Reshaping a minibinder against SoxS, swap by swap

The target is the bacterial regulatory protein SoxS. Its sequence is: MRRASAFVLSLLLLCAAGTARAAELVMFESAACEWCERWHEEIGPVYPKTPEARIAPLRRVDVNGPRPADLAFVRGIRFTPTFVLVHEGREIGRITGYPGEDFFWPLLDELLERLPRERTAAAE

The binding site combines loops, strands and helices, and the starting design, an 82-residue minibinder, meets it with two helices and a tail. Its sequence is: DEEEKERKEFFKEQMKEMAKKMSKILRKKDKGKKTEKYVVIFPDDDDPVEIEVEFSDRGDLRKFVKIMKDYYKHMKENMYLQ

Modelled complex:
Amino acid sequence: MRRASAFVLSLLLLCAAGTARAAELVMFESAACEWCERWHEEIGPVYPKTPEARIAPLRRVDVNGPRPADLAFVRGIRFTPTFVLVHEGREIGRITGYPGEDFFWPLLDELLERLPRERTAAAE
Amino acid sequence: DEEEKERKEFFKEQMKEMAKKMSKILRKKDKGKKTEKYVVIFPDDDDPVEIEVEFSDRGDLRKFVKIMKDYYKHMKENMYLQ
């Protein structure tokens, strides 16, 4: 009886621990946005294949559409594209505008370095 | 009018912030090297954006100016999103 109860509690704790959320790179964009199109041409095809995307998968949000409820806390989006790194309901940092391929990656890597070293969901 | 002033100030701050970040990225290769200060001016009829940066390499300065010109134009044309 005590061993069975302890086993059930251990399984419940493991399940709760396994629900940690991954970081996300949220791209706020619009349909009539030349620099959004440039990002999708230069970065978009390769992004899913990168270590950066494993840590922070891309999430696209149209600034003219309804704001997802879990992103309501993100404020001050006044340019497209704007990239916001989010993790566990918090903004880690952002890249306002697209500064070209050569500078996008170092800027993103600097933001990713701010994340906790263990990313239980995204890294695995 | 007051909203326009706030938008211009927000725009200037974003330009300066991006310039600082780009300058830091370019300078990572130059640790310990002597730098020189430059003022790069992005013209506006009444309110030019002036950006002070430091580089040790004129090639890095030219690259910075080229990219920031394109970034400036992009941001100015899309600032009206609210």

On the target, the site includes a loop bearing Arg78, Phe79 and Thr80, with Val63 nearby, and a stretch from Thr96 to Pro99. Target helices add Glu34, Trp35, Phe103, Pro106 and Leu107. Every structure and binding outcome here is computed, not measured. Swaps are always in the binder, and each mutant is built on, and compared with, the best design so far.

The first mutant has glutamine in place of Met22 and lysine in place of Ile67, and it scores below the starting design. The original residues, one from each helix, both rest on the target's Phe103. The mutant has no reliable modelled pose, so its contacts cannot be read, but polar groups plausibly suit that greasy ring poorly.

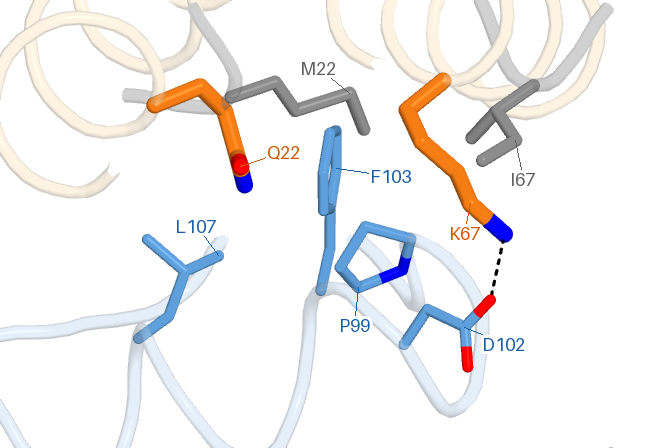
Glutamine at 22 and lysine at 67 near the target's Pro99 and Phe103, with old side chains gray, new ones orange and target residues blue. Only one of the repeated predictions is pictured each time, with dashes for its possible hydrogen bonds; the text follows the consensus of the predictions, so the two can differ.

With histidine in place of Tyr71 and glutamate in place of Met75, the design is expected to be a weaker binder. In this second-helix pair, histidine finds new partners but gives up tyrosine's hydrogen bond to the backbone of the target's Thr96. Glutamate loses methionine's contact with the target's Phe79. Either loss could matter.

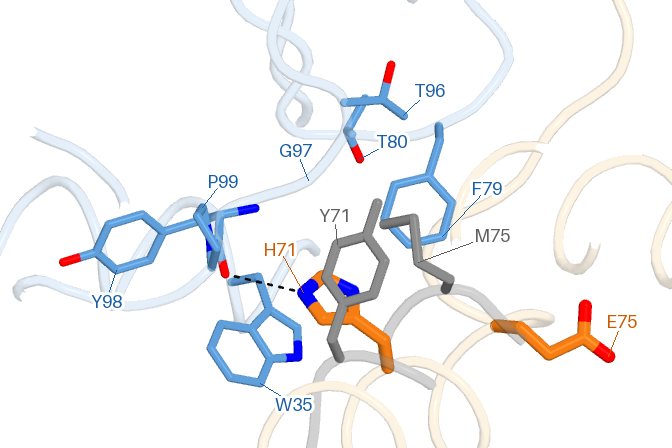
Histidine at 71 and glutamate at 75, with the target's Trp35, Phe79 and Thr96.

Alanine in place of Met79 and tryptophan in place of Tyr80, both in the tail, score above the starting design. Alanine only grazes the target, but tryptophan lies against the target's Arg78 and Phe79, where tyrosine had no lasting contact. The binder's Leu81 also gains contact with the target's Val63 and backbone hydrogen bonds to its Arg78. The tail seems better seated, and both swaps are kept.

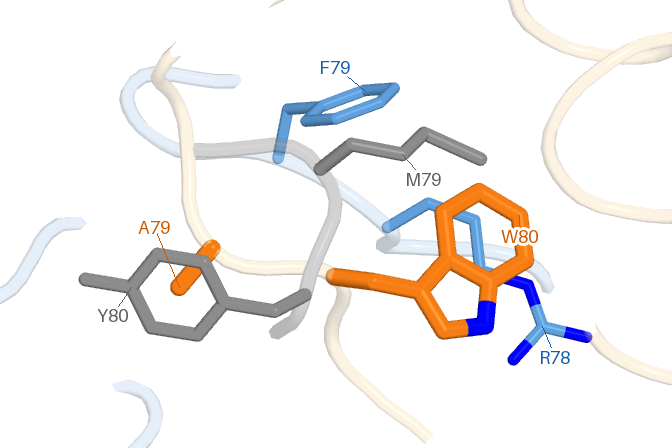
Alanine at 79 and tryptophan at 80, with the target's Arg78 and Phe79.

Glutamine in place of His74, in the second helix, is expected to make a stronger binder. Like histidine, it touches the target's Trp35 and Gly97, but it adds a hydrogen bond to the backbone of the target's Tyr98. Its flexible amide probably has the reach for that bond. This swap is carried forward.

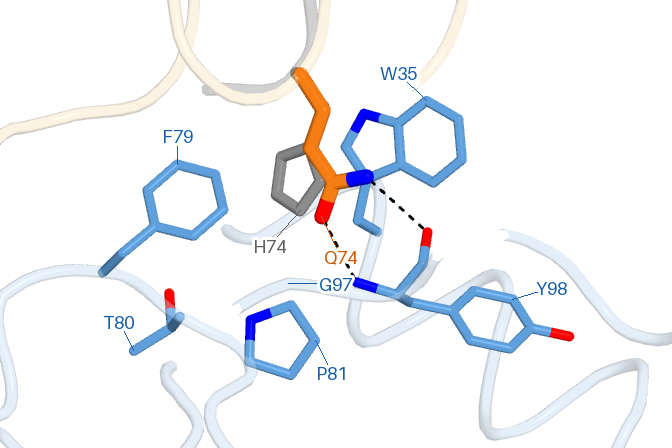
Glutamine at 74, with the target's Trp35, Gly97 and Tyr98.

A mutant with phenylalanine in place of Leu81 scores level with the best design so far. The ring keeps the contact with the target's Val63 and the backbone bonds to its Arg78, while trading the target's Ile77 for Thr80. Either hydrophobic side chain appears to serve, and leucine stays.

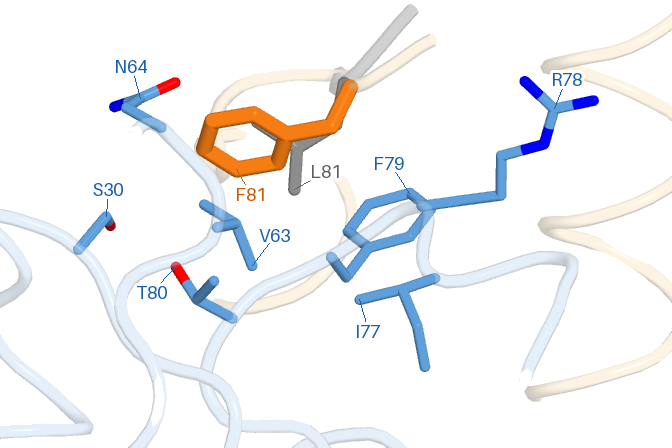
Phenylalanine at 81, with the target's Val63, Ile77, Arg78 and Thr80.

Next come glutamate in place of Phe10, isoleucine in place of Leu26 and tyrosine in place of Asn78. The result is expected to be a weaker binder. Glutamate, in the first helix, forms a salt bridge with the target's Arg78, and the other two keep their predecessors' partners. However, the binder's Leu81 loses a hydrogen bond and its Met18 leaves the target's Pro99. A new charge pair does not guarantee a net gain.

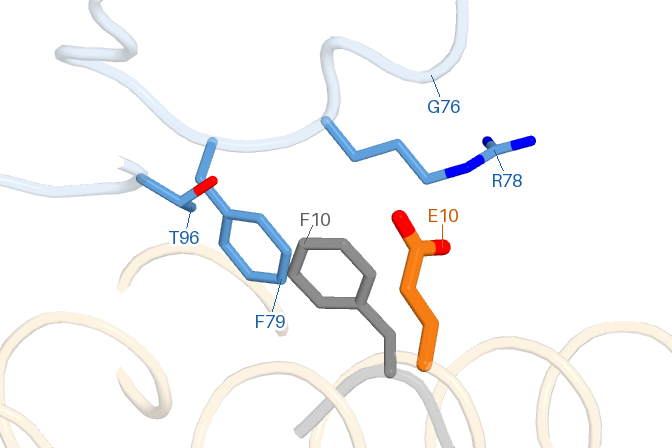
Glutamate at 10, with the target's Arg78, Phe79 and Thr96.

Alanine in place of Phe10, valine in place of Trp80 and lysine in place of Leu81 together score below the best design so far. Alanine hardly reaches the target, and lysine makes no stable contact. Valine takes over much of leucine's role at the target's Val63 and Arg78, as though the tail has slipped by one residue. The salt bridge from the binder's Glu6 to that arginine disappears.

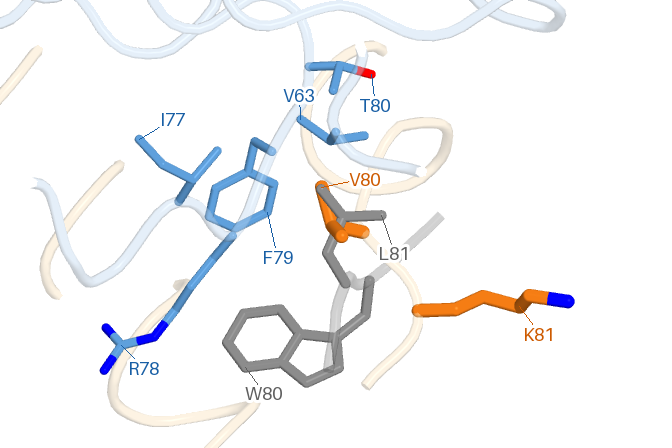
Valine at 80 and lysine at 81, with the target's Val63, Arg78 and Phe79.

Pairing alanine in place of Phe10 with isoleucine in place of Trp80 gives a design expected to be a weaker binder. Isoleucine touches more target residues than tryptophan does, but it appears to displace the binder's Leu81 from the target's Val63. The binder's Glu6 again loses its salt bridge. Removing both aromatic rings beside the target's Arg78 may cost more than the new contacts repay.

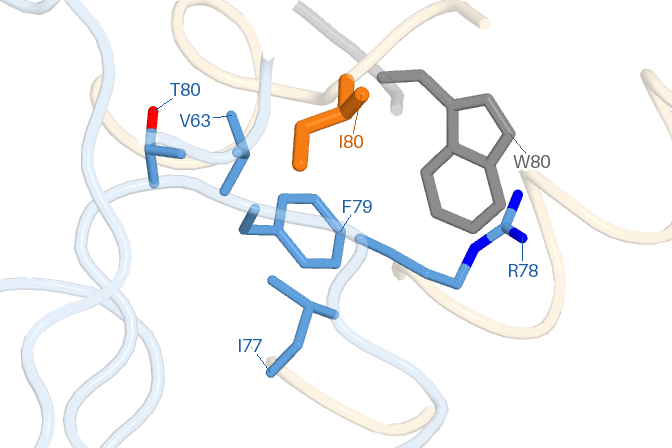
Isoleucine at 80, with the target's Val63, Ile77, Arg78 and Phe79.

Lysine in place of Leu81, on its own, scores below the best design so far. Leucine's packing against the target's Val63, Ile77, Arg78 and Phe79 vanishes, along with its backbone bonds. A positive charge probably sits badly among nonpolar groups and next to an arginine.

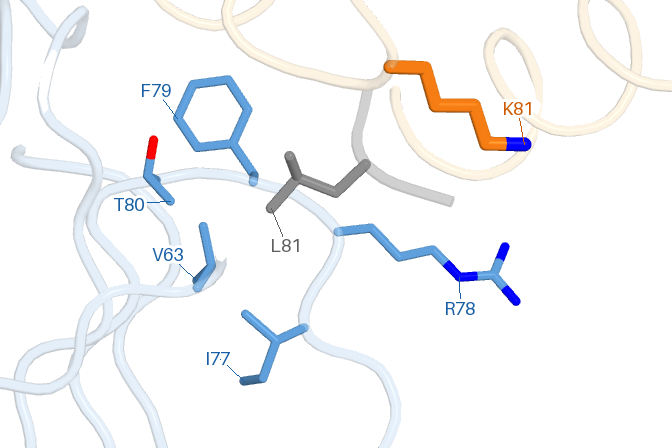
Lysine at 81, with the target's Val63, Ile77, Arg78 and Phe79.

The design with phenylalanine in place of Asp70, lysine in place of Gln74 and asparagine in place of Gln82 is expected to be a much weaker binder. Phenylalanine packs against the target's Trp35, and lysine pairs with its Glu34. Yet the bond to the target's Tyr98 backbone is gone, and the binder's positions 81 and 82 both lose their hydrogen bonds to the target's Arg78. Losing polar anchors in two places may explain so large a drop.

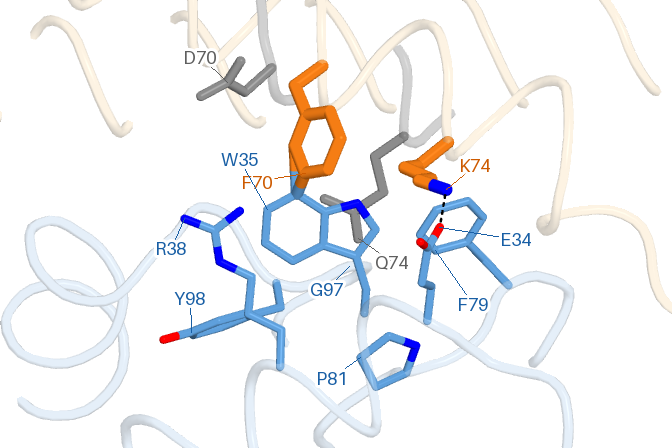
Phenylalanine at 70 and lysine at 74, with the target's Glu34, Trp35 and Tyr98.

Asparagine in place of Gln74, combined with phenylalanine in place of Leu81, scores below the best design so far. Asparagine, one carbon shorter than glutamine, still touches the target's Trp35 but misses its Gly97 and Tyr98. Since the phenylalanine swap alone is neutral, the shortened amide is the likelier cause.

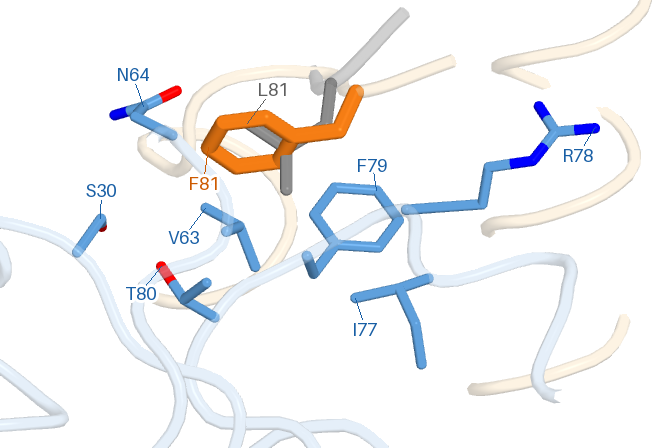
Phenylalanine at 81, with the target's Val63, Arg78 and Phe79.

Threonine in place of Gln14, methionine in place of Lys21 and alanine in place of Met22 leave the predicted binding about unchanged. These first-helix positions still touch the target's Thr96, Leu107 and Phe103, respectively, but hydrogen bonds to its Thr96 and Arg94 are lost. Those bonds may be worth little, unless the swaps offset one another. None is kept.

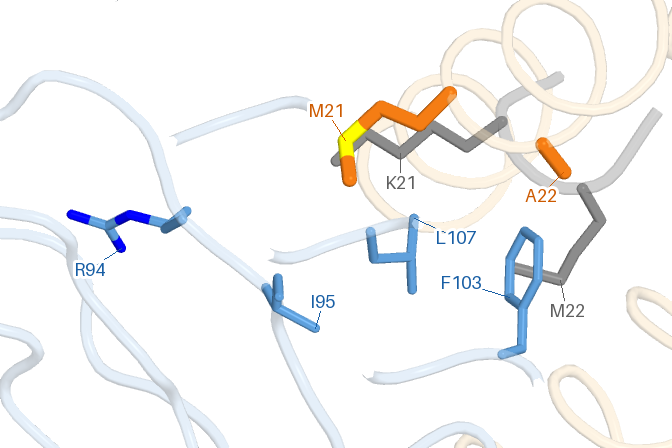
Methionine at 21 and alanine at 22, with the target's Arg94, Phe103 and Leu107.

A mutant with serine in place of Tyr71, threonine in place of Gln74 and tyrosine in place of Leu81 scores far below the best design so far. Serine and threonine, probably too short, lose the bonds to the target's backbone at Thr96 and Tyr98. Tyrosine still packs against the target's Val63 but lacks leucine's backbone bonds to its Arg78. All three positions thus give up a hold on the target's main chain.

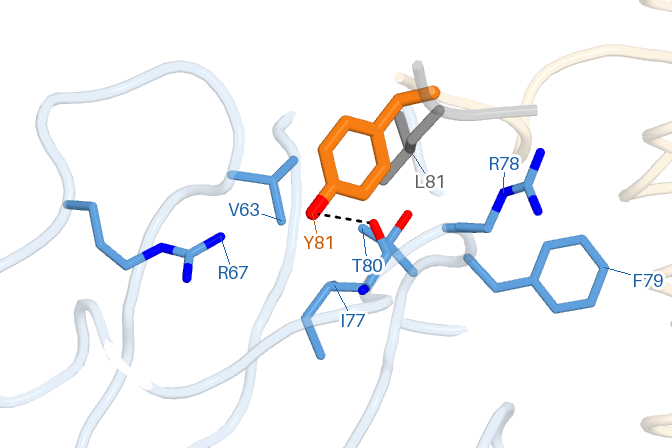
Tyrosine at 81, with the target's Val63, Ile77, Arg78 and Thr80.

With leucine in place of Met22, valine in place of Ile67 and glutamate in place of Asp70, the design is expected to be a stronger binder. The contacts do not explain why: positions 22 and 67 still rest on the target's Phe103, and position 70 still just brushes its Trp35. A subtly better fit or a steadier helix is possible. All three swaps are carried forward.

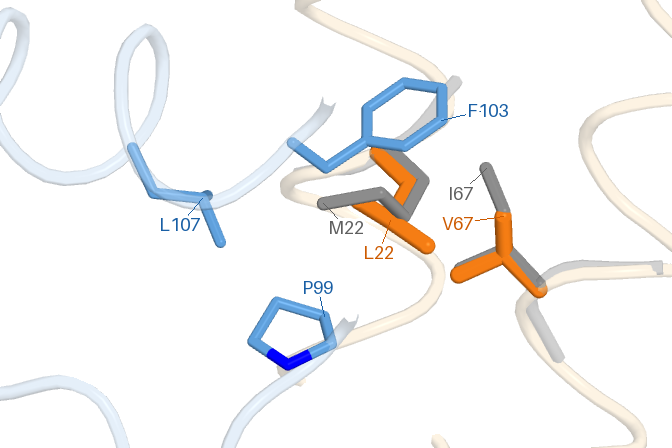
Leucine at 22 and valine at 67, with the target's Pro99, Phe103 and Leu107.

Isoleucine in place of Phe11, leucine in place of Gln14 and leucine in place of Met75 score above the best design so far. Positions 11 and 14 now reach the target's Phe79, and position 75 stays on it. Leu14 still packs against the target's Thr96, without glutamine's hydrogen bond. Enclosing the aromatic ring with branched nonpolar side chains from both helices is a plausible source of the gain, and the three are kept together.

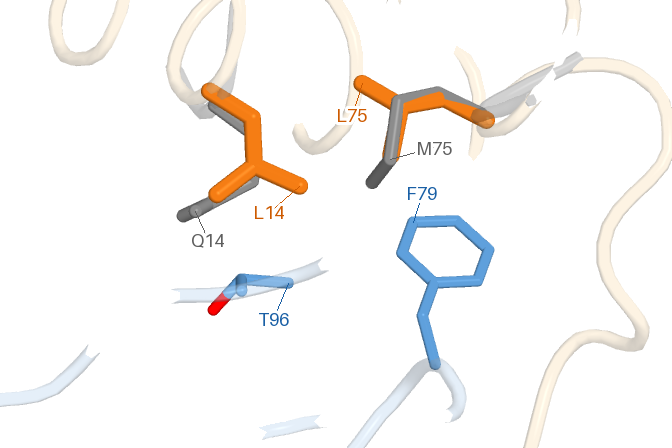
Leucines at 14 and 75, with the target's Phe79 and Thr96.

Isoleucine in place of Trp80, now as a single swap, is expected to give a weaker binder. Tryptophan spans the target's Arg78 and Phe79, whereas isoleucine only skims the arginine, and the binder's Leu81 loses a hydrogen bond. A broad, flat ring probably suits these two flat groups better than a compact branch.

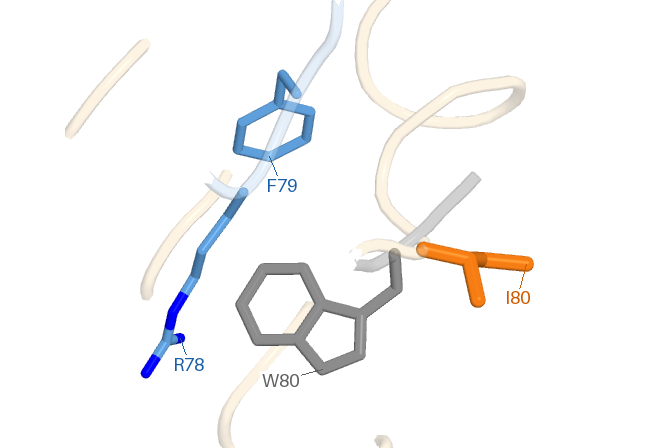
Isoleucine at 80, with the target's Arg78 and Phe79.

Alanine in place of Phe10 and isoleucine in place of Trp80, tried on this newer background, score below the best design so far. Isoleucine again settles by the target's Val63, while alanine gives up phenylalanine's packing on the target's Arg78 and Phe79. The binder's Glu6 loses its salt bridge, and its Asn78 lets go of the target's Phe79 and Thr80. The rearranged tail apparently cannot compensate.

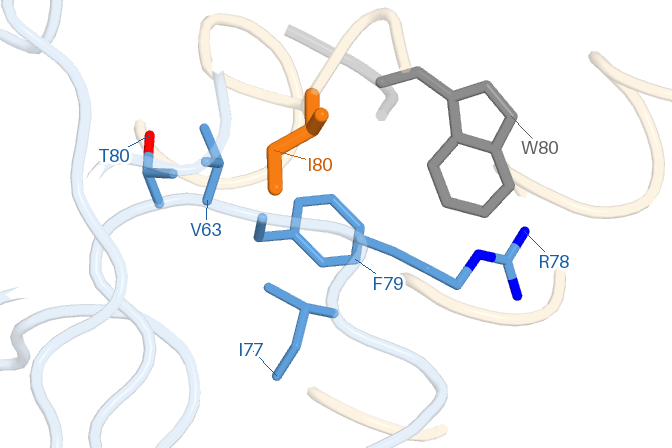
Isoleucine at 80, with the target's Val63, Ile77, Arg78, Phe79 and Thr80.

A design carrying threonine in place of Val67 and isoleucine in place of Trp80 is expected to be a weaker binder. Threonine keeps contact with the target's Phe103 and adds its Pro99, but isoleucine finds no consistent partner, and the binder's Leu81 leaves the target's Val63. The isoleucine swap is already unfavorable alone, so this says little about threonine.

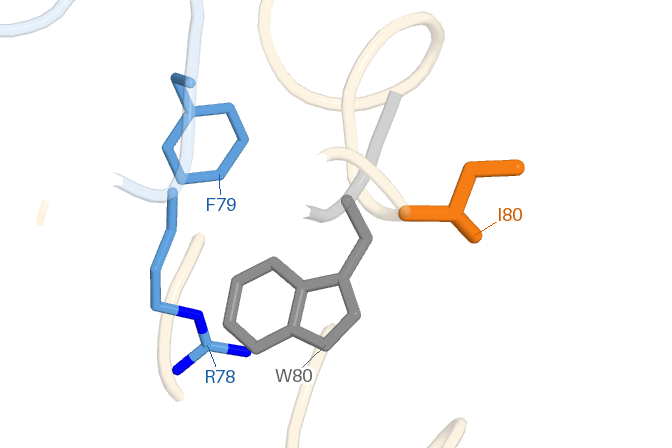
Isoleucine at 80, shown with the target's Arg78 and Phe79.

Phenylalanine in place of Arg7, valine in place of Glu70 and arginine in place of Leu81 together score below the best design so far. The first two gain packing on the target's Phe79 and Trp35, respectively. Arginine, like lysine earlier, loses all of leucine's steady contacts, and the binder's Ile11 and Trp80 come off the target's Phe79. Positive charge at 81 is again the likely problem.

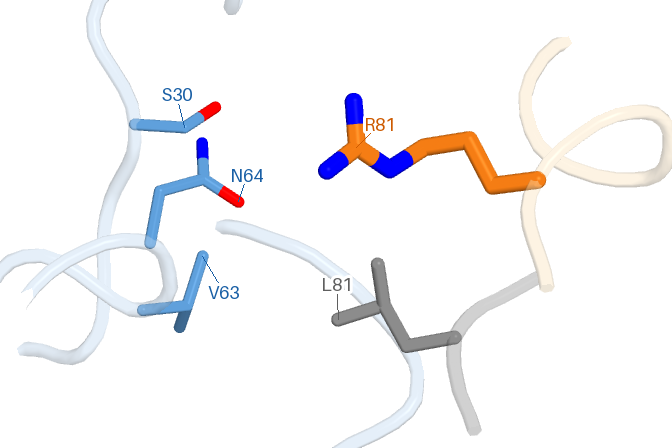
Arginine at 81 with the target's Ser30, Val63 and Asn64, the old binder overlaid on the new pose.

The best design overall carries Ile11, Leu14, Leu22, Val67, Glu70, Gln74, Leu75, Ala79 and Trp80. It is expected to be a far stronger binder than the starting design, and its interface is modelled with confidence. Its sequence is: DEEEKERKEFIKELMKEMAKKLSKILRKKDKGKKTEKYVVIFPDDDDPVEIEVEFSDRGDLRKFVKVMKEYYKQLKENAWLQ

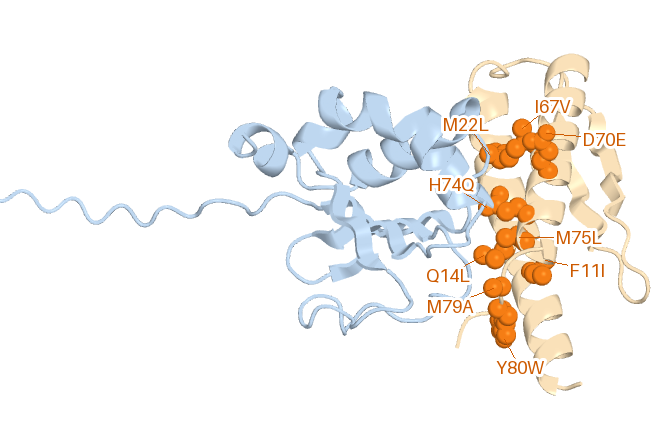
The final complex, with the target pale blue, the binder pale orange and side chains that differ from the start as orange spheres.

Against SoxS, the predictions favor nonpolar cover over two target rings. The target's Phe79 is surrounded by the binder's Phe10, Ile11, Leu14, Leu75 and Trp80. The target's Phe103 and nearby Leu107 take aliphatic side chains at binder positions 18, 22, 25, 26 and 67. Between these patches, the predictions favor polar groups long enough to reach the target's backbone: the binder's Tyr71 to Thr96, and its Gln74 to Tyr98. In the tail, they favor tryptophan at 80 and leucine or phenylalanine at 81, whose backbone pairs with the target's Arg78.

They disfavor positive charge at binder position 81 and isoleucine at 80. On evidence from combined swaps only, they also discourage alanine at 10, shorter residues at 71 and 74, and making 22 and 67 polar together. New salt bridges bring no predicted gain in mutants that also lose backbone hydrogen bonds, so those bonds look worth preserving first.